# A Nanobody on the Surface of a RelE-Family Toxin

The target is a RelE/StbE-family toxin from a type II toxin-antitoxin system, found in candidate-phylum bacteria. Toxins of the RelE type cut messenger RNA and so shut down protein synthesis. The binder is a nanobody, and both chains are numbered sequentially from their first residue, not by an antibody scheme.

Target sequence: MNKDQQKVDYSKTFDKQLRKSPLKIKIAFRRRLELFLQNSFHPILNNHPLSGKLAGYRSINITGDWRAIYSKANNTKGDTLIVFEMIGTHSQLYKN

Starting nanobody: EVQLVESGGGLVQAGGSLRLSCVASGITISSDRMAWYRQPPGNERDWVATIRRDKTYEADSVKGRFTVSRDNAKNTLYLQMNSLEPEDTATYYCWDIRHGIWGQGTLVTVSS

Every structure and every verdict on binding here is computed, and nothing has been measured.

## The starting pose

The starting nanobody uses its framework as well as its loops. Binder D46 hydrogen-bonds to target T76, while W47 packs on A73, N74, D79 and L81 and pairs backbone to backbone with N74. In CDR2, T50 packs on L81, R52 forms a salt bridge with D9, and Y57 hydrogen-bonds to D9 while packing on D9 and L81. R53 lies near K12, a like charge. The backbones of D60 and S61 hydrogen-bond to D79, and in CDR3, I97 packs on Y57 and S71.

Each variant below is compared with the template, meaning the best design so far.

## CDR1, CDR2 and the end of CDR3

The first variant combines R33I in CDR1, R52L in CDR2 and G100R in CDR3. It scores above the template, and all three replacements are carried forward. R33 makes little contact with target V83 and E85, whereas I33 packs on V83. L52 gives up the salt bridge with D9 but packs on D9 and V83. G100 has no steady contact, while R100 packs on A55 and hydrogen-bonds to its backbone. Added nonpolar contact with V83 may help, though the three effects cannot be separated.

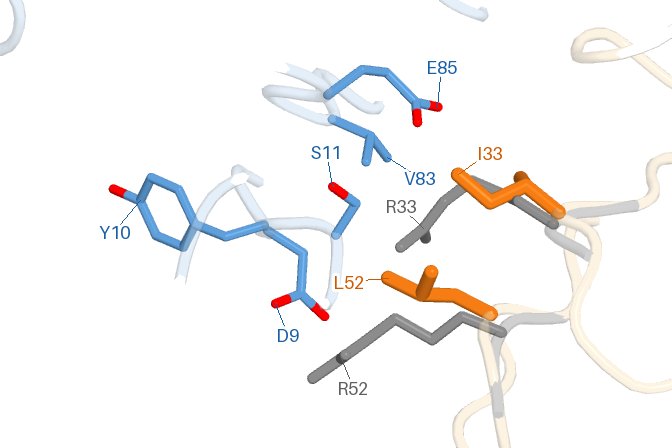
R33I and R52L, with target residues D9, Y10, S11, V83 and E85; the old side chains are gray, the new ones orange and the target's residues blue. Dashes in these pictures mark polar contacts in a single prediction; the text goes by what most predictions agree on, which may be fewer bonds.

The next variant carries L52R, R53G and R100N. It scores below the template, which stays as it was. R52 now pairs with target E85 and packs on S11 and V83, but G53 loses the contact with K12, and N100 keeps its packing on A55 without the hydrogen bond. The new salt bridge evidently does not make up for the rest, perhaps because two other side chains have been shortened.

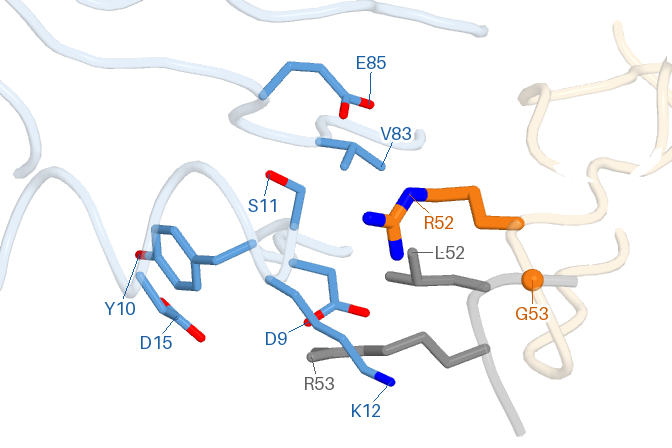
L52R and R53G, with target residues D9, Y10, S11, K12, D15, V83 and E85.

## CDR3 beside E85

I97D is tested alone. The predicted effect is positive, and D97 joins the template. The contacts do not explain this: I97 packs on target Y57 and S71, while D97 sits near E85, a like charge. Elsewhere, I33 now packs on S11 and W47 regains a backbone hydrogen bond to N75, but R100 no longer packs on A55.

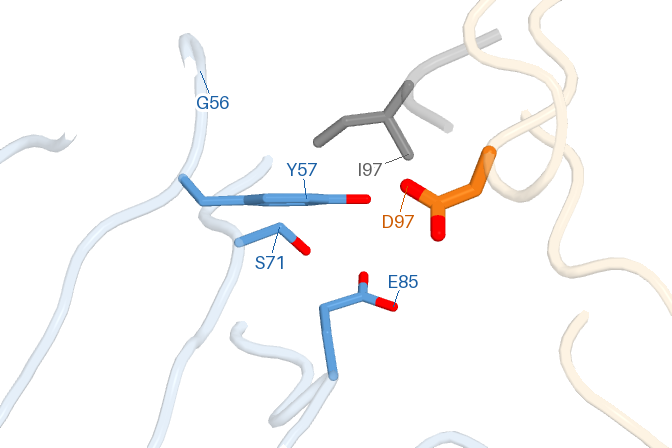
I97D, with target residues G56, Y57, S71 and E85.

## The centre of CDR2 and its neighbours

L52Y, a single replacement, scores far below the template and is not kept. L52 packs on target D9 and V83; with Y52, the modelling finds no placement it can trust. The larger, more polar tyrosine may suit this spot poorly.

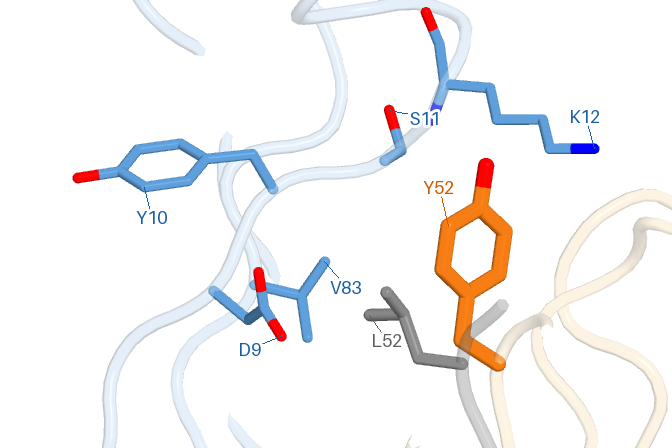
L52Y, laid onto the earlier design's pose, with target residues D9, Y10, S11, K12 and V83.

I33L, L52E and R100N come together in the following variant. Its score is far below the template's, which remains unchanged, and no reliable pose emerges. In the template, I33 packs on target S11, L52 on D9 and V83, and R100 on Y57, with hydrogen bonds to Y57 and the backbone of A55. A glutamate at 52 would bring negative charge towards D9, a plausible source of trouble, but the variant does not isolate it.

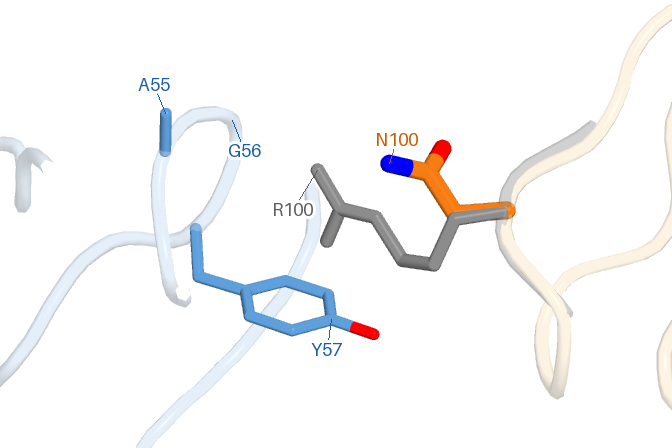
R100N, laid onto the earlier design's pose, with target residues A55, G56 and Y57.

Next come I33S, R53Q and Y57F. The predicted effect is strongly negative, and the template stands. R53 forms a salt bridge with target D15, hydrogen-bonds to the backbone of Y10 and packs on K12; Y57 hydrogen-bonds to D9 and packs on K7, D9 and L81. None of this survives in a dependable pose. Glutamine has no charge to offer D15 and phenylalanine no hydroxyl to offer D9, so lost polar contacts may be to blame, alone or with I33S.

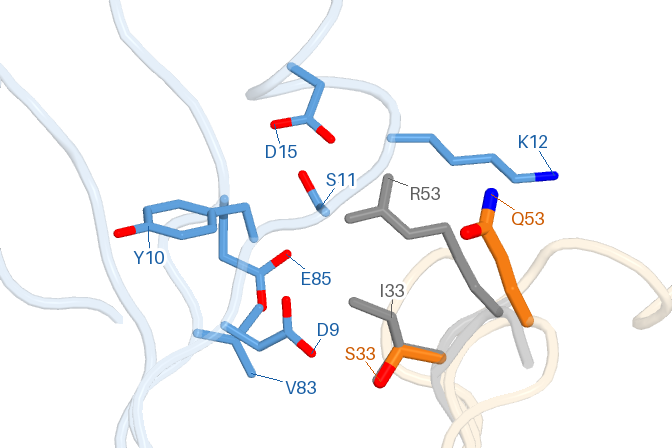
I33S and R53Q, laid onto the earlier design's pose, with target residues D9, Y10, S11, K12, D15, V83 and E85.

L52M, on its own, scores level with the template, so L52 is retained. M52 packs on the same two target residues, D9 and V83. Around it, D60 gains a salt bridge with K7 and R53 loses the one with D15. Methionine is also nonpolar and of similar size, which probably accounts for the even result.

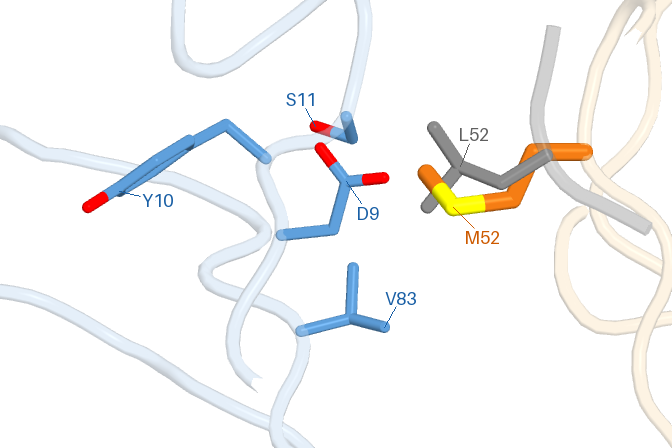
L52M, with target residues D9, Y10, S11 and V83.

## The edge of CDR2 against D79

A59R is a single replacement at the end of CDR2. It scores far below the template and is dropped. A59 packs on target D79, next to the backbone hydrogen bond from D60 to the same residue. Arginine might be expected to pair with D79, yet no credible pose results; its much greater size is the likelier problem.

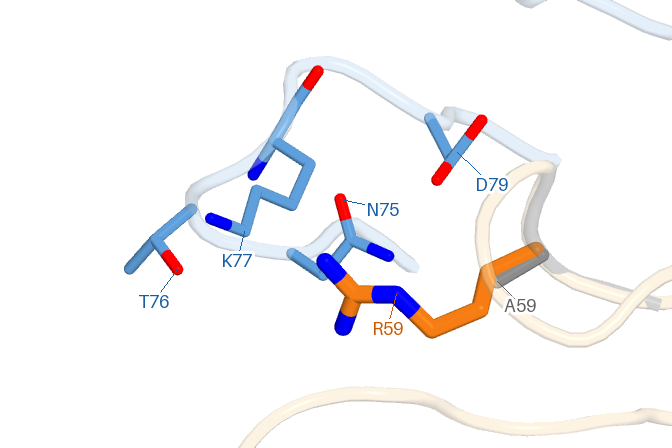
A59R, laid onto the earlier design's pose, with target residues N75, T76, K77 and D79.

## The charged face around D9, K12 and D15

I33R, L52R and R53D are made together. The modelled interaction becomes much weaker, and the template is kept. R33 gains a salt bridge with target E85, but R52 only grazes S11, and D53 has slight contact with K12 in place of R53's links to Y10, K12 and D15. Reversing the charge at 53 removes the attraction to D15, which may contribute to the drop.

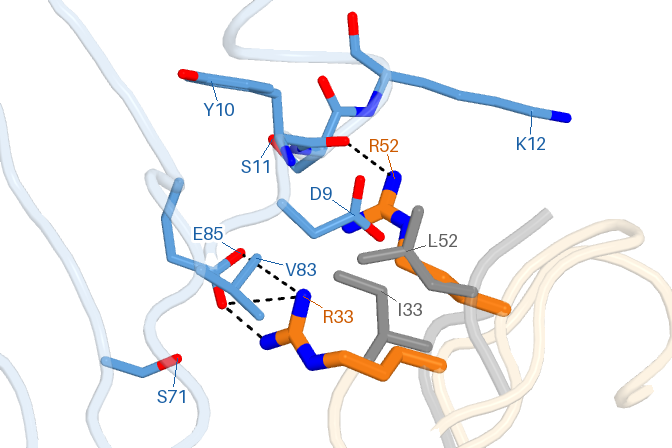
I33R and L52R, with target residues D9, Y10, S11, K12, S71, V83 and E85.

L52R is then tried by itself. It too scores far below the template, and L52 stays. The packing on target D9 and V83 has no trustworthy replacement, even though acidic residues lie nearby. With M52 scoring level, this suggests that an uncharged, nonpolar side chain matters more here than another positive charge.

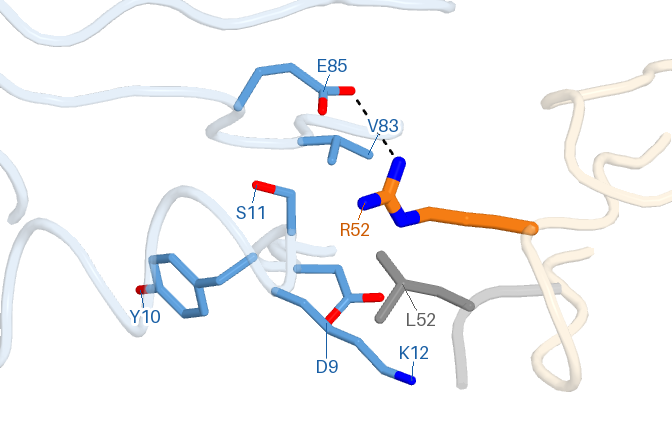
L52R, with target residues D9, Y10, S11, K12, V83 and E85.

R53K, Y57M and R100M form another combination. Its predicted effect is strongly negative, and the template is unchanged. No firm pose remains to show what becomes of R53's contacts, Y57's hydrogen bond to target D9 or R100's to A55 and Y57. Methionine cannot replace the tyrosine hydroxyl or the arginine charge, so the last two replacements are reasonable suspects, though neither is isolated.

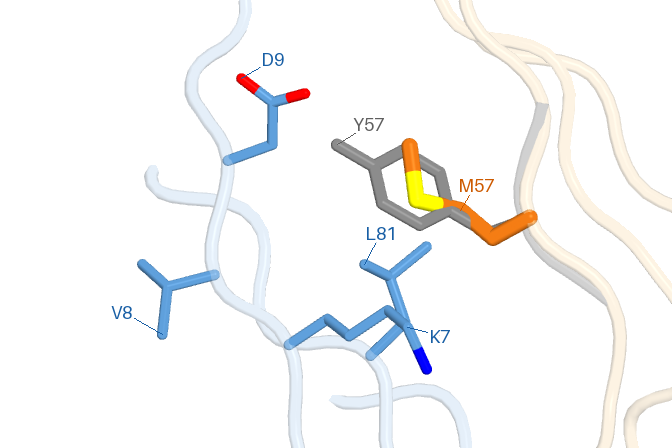
Y57M, laid onto the earlier design's pose, with target residues K7, V8, D9 and L81.

D32N, R53K and E58L make up the next variant. It scores above the template, and all three are carried forward. K53 keeps the salt bridge with target D15, the hydrogen bond to the backbone of Y10 and the packing on K12, and adds a salt bridge with D9. That extra charge pairing may help, but positions 32 and 58 have no steady target contact before or after, and their share is unknown.

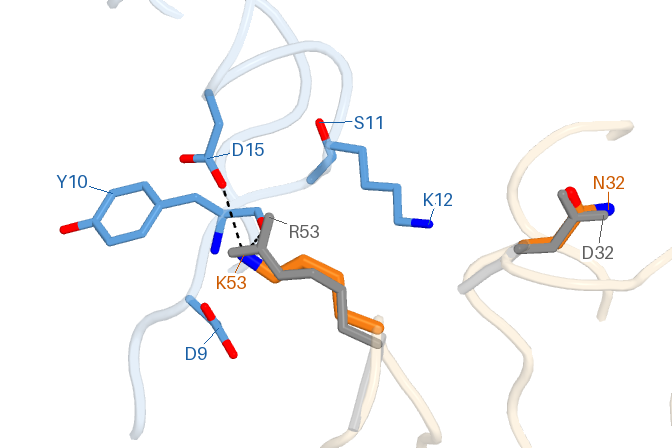
D32N and R53K, with target residues D9, Y10, S11, K12 and D15.

## CDR2 and CDR3 together

L52W, Y57S and R100M are combined on the new template. The score falls far below it, and nothing is adopted. L52's packing on target D9 and V83, Y57's contacts with K7, D9 and L81, and R100's with A55, G56 and Y57 all lose a confident model. Tryptophan is much larger than leucine and may not fit at 52, but the other two replacements could matter as much.

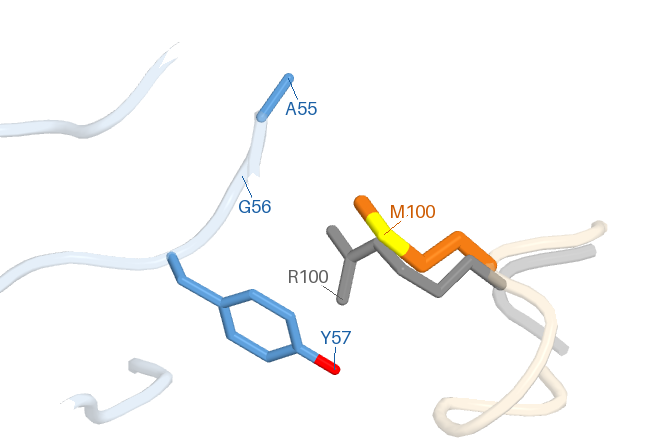
R100M, laid onto the earlier design's pose, with target residues A55, G56 and Y57.

K55R, Y57S and D97N follow. This variant also scores far below the template, which holds. K55 forms a salt bridge with target D9, and arginine keeps that charge. Serine, however, lacks the aromatic ring with which Y57 packs on K7, D9 and L81, so Y57S is a plausible cause. D97N removes a negative charge near E85, with an effect that cannot be read separately.

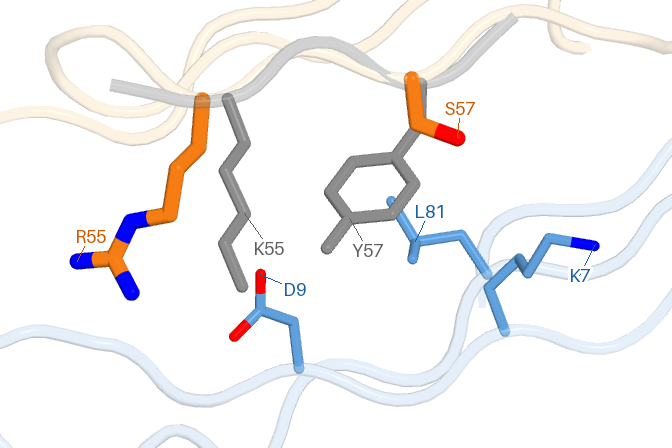
K55R and Y57S, laid onto the earlier design's pose, with target residues K7, D9 and L81.

I33F, L52R and R100D are introduced together. The modelled interaction is far weaker, no pose is convincing, and the template stays. L52R alone did similar damage on an earlier template, so it may be enough to explain the fall. Whether I33F, beside target S11, or R100D, beside A55, G56 and Y57, adds to it is unclear.

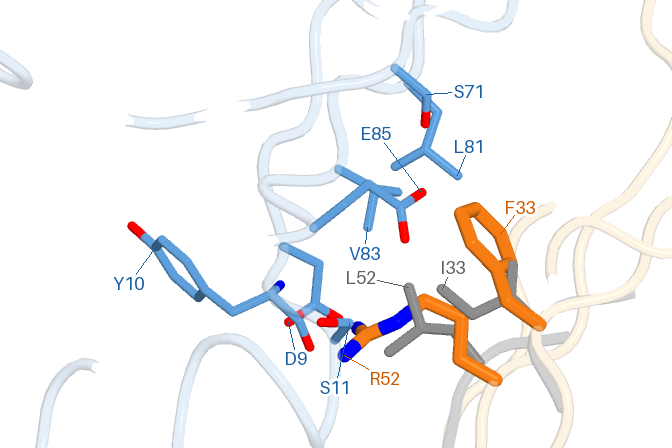
I33F and L52R, laid onto the earlier design's pose, with target residues D9, Y10, S11, S71, L81, V83 and E85.

D97K, a single replacement, scores far below the template, and D97 remains. The contacts would suggest otherwise: K97 forms a salt bridge with target E85, hydrogen-bonds to S71 and packs on Y57. R100 loses its packing on Y57, but that seems a small loss beside those gains, and the result is left unexplained.

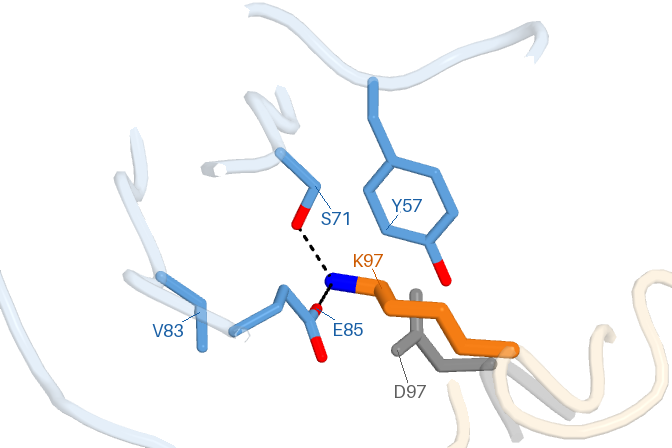
D97K, with target residues Y57, S71, V83 and E85.

K53D, D97V and R100N come as a set. They score below the template, though not drastically, and are not kept. D53 packs on target K12 and hydrogen-bonds to its backbone, but K53's salt bridges with D9 and D15 are gone, as expected when the charge is reversed. V97 packs on Y57, while N100 packs on A55 and G56 without R100's hydrogen bonds. The three effects remain entangled.

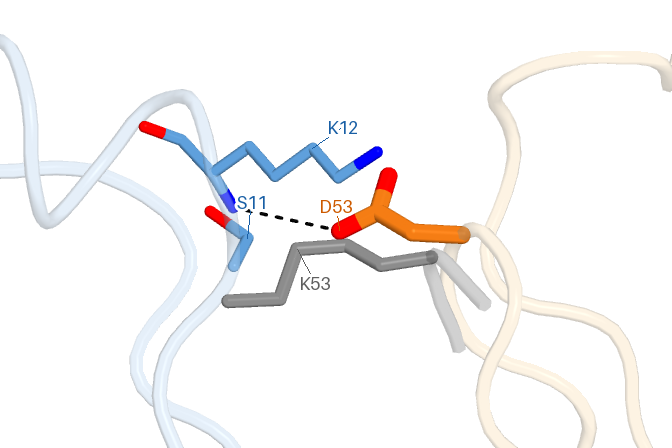
K53D, with the old binder laid onto the new pose and target residues S11 and K12.

## The final design

The best design is therefore the template carrying D32N, R33I, R52L, R53K, E58L, I97D and G100R. It scores far above the starting nanobody, with a confident predicted interface.

Final nanobody: EVQLVESGGGLVQAGGSLRLSCVASGITISSNIMAWYRQPPGNERDWVATILKDKTYLADSVKGRFTVSRDNAKNTLYLQMNSLEPEDTATYYCWDDRHRIWGQGTLVTVSS

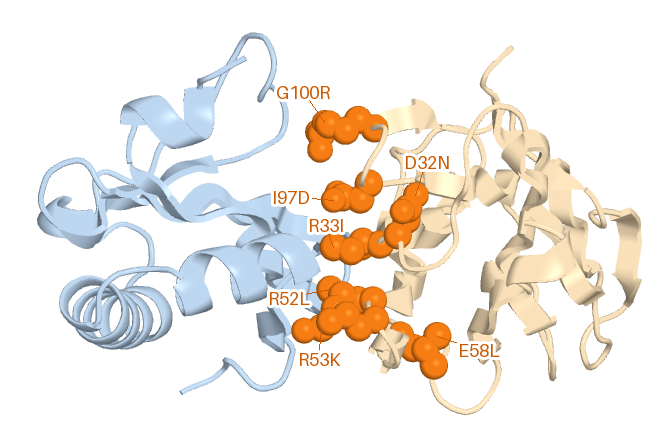
The whole final complex, with the target pale blue, the binder pale orange and the side chains that differ from the start shown as orange spheres.

## What this target wants from a binder

The predictions favor a nonpolar, medium-sized side chain at binder position 52, facing target D9 and V83. Leucine and methionine score alike, while arginine and tyrosine each fail alone; glutamate and tryptophan appear only in failing combinations.

Position 53 favors a positive charge near D9 and D15. Both arginine and lysine occur in successful templates, whereas glycine, glutamine and aspartate occur only in combinations that lose ground. Position 59 appears to need a small residue against D79, on the evidence of one replacement.

Y57, with its ring and its hydrogen bond to D9, and R100, which reaches A55 and Y57, look worth keeping, as does I33. Their alternatives were tested only alongside other changes, so the support is indirect. At 97, aspartate is favored over isoleucine and lysine in single replacements, for reasons the contacts do not reveal.

D46, W47, T50 and D60 hold the T76, N74, L81 and D79 side of the interface throughout and were never varied. The main thing to avoid is trading a well-packed contact for a new salt bridge: arginine at 52 and lysine at 97 both look attractive on charge alone, and both are predicted to weaken binding.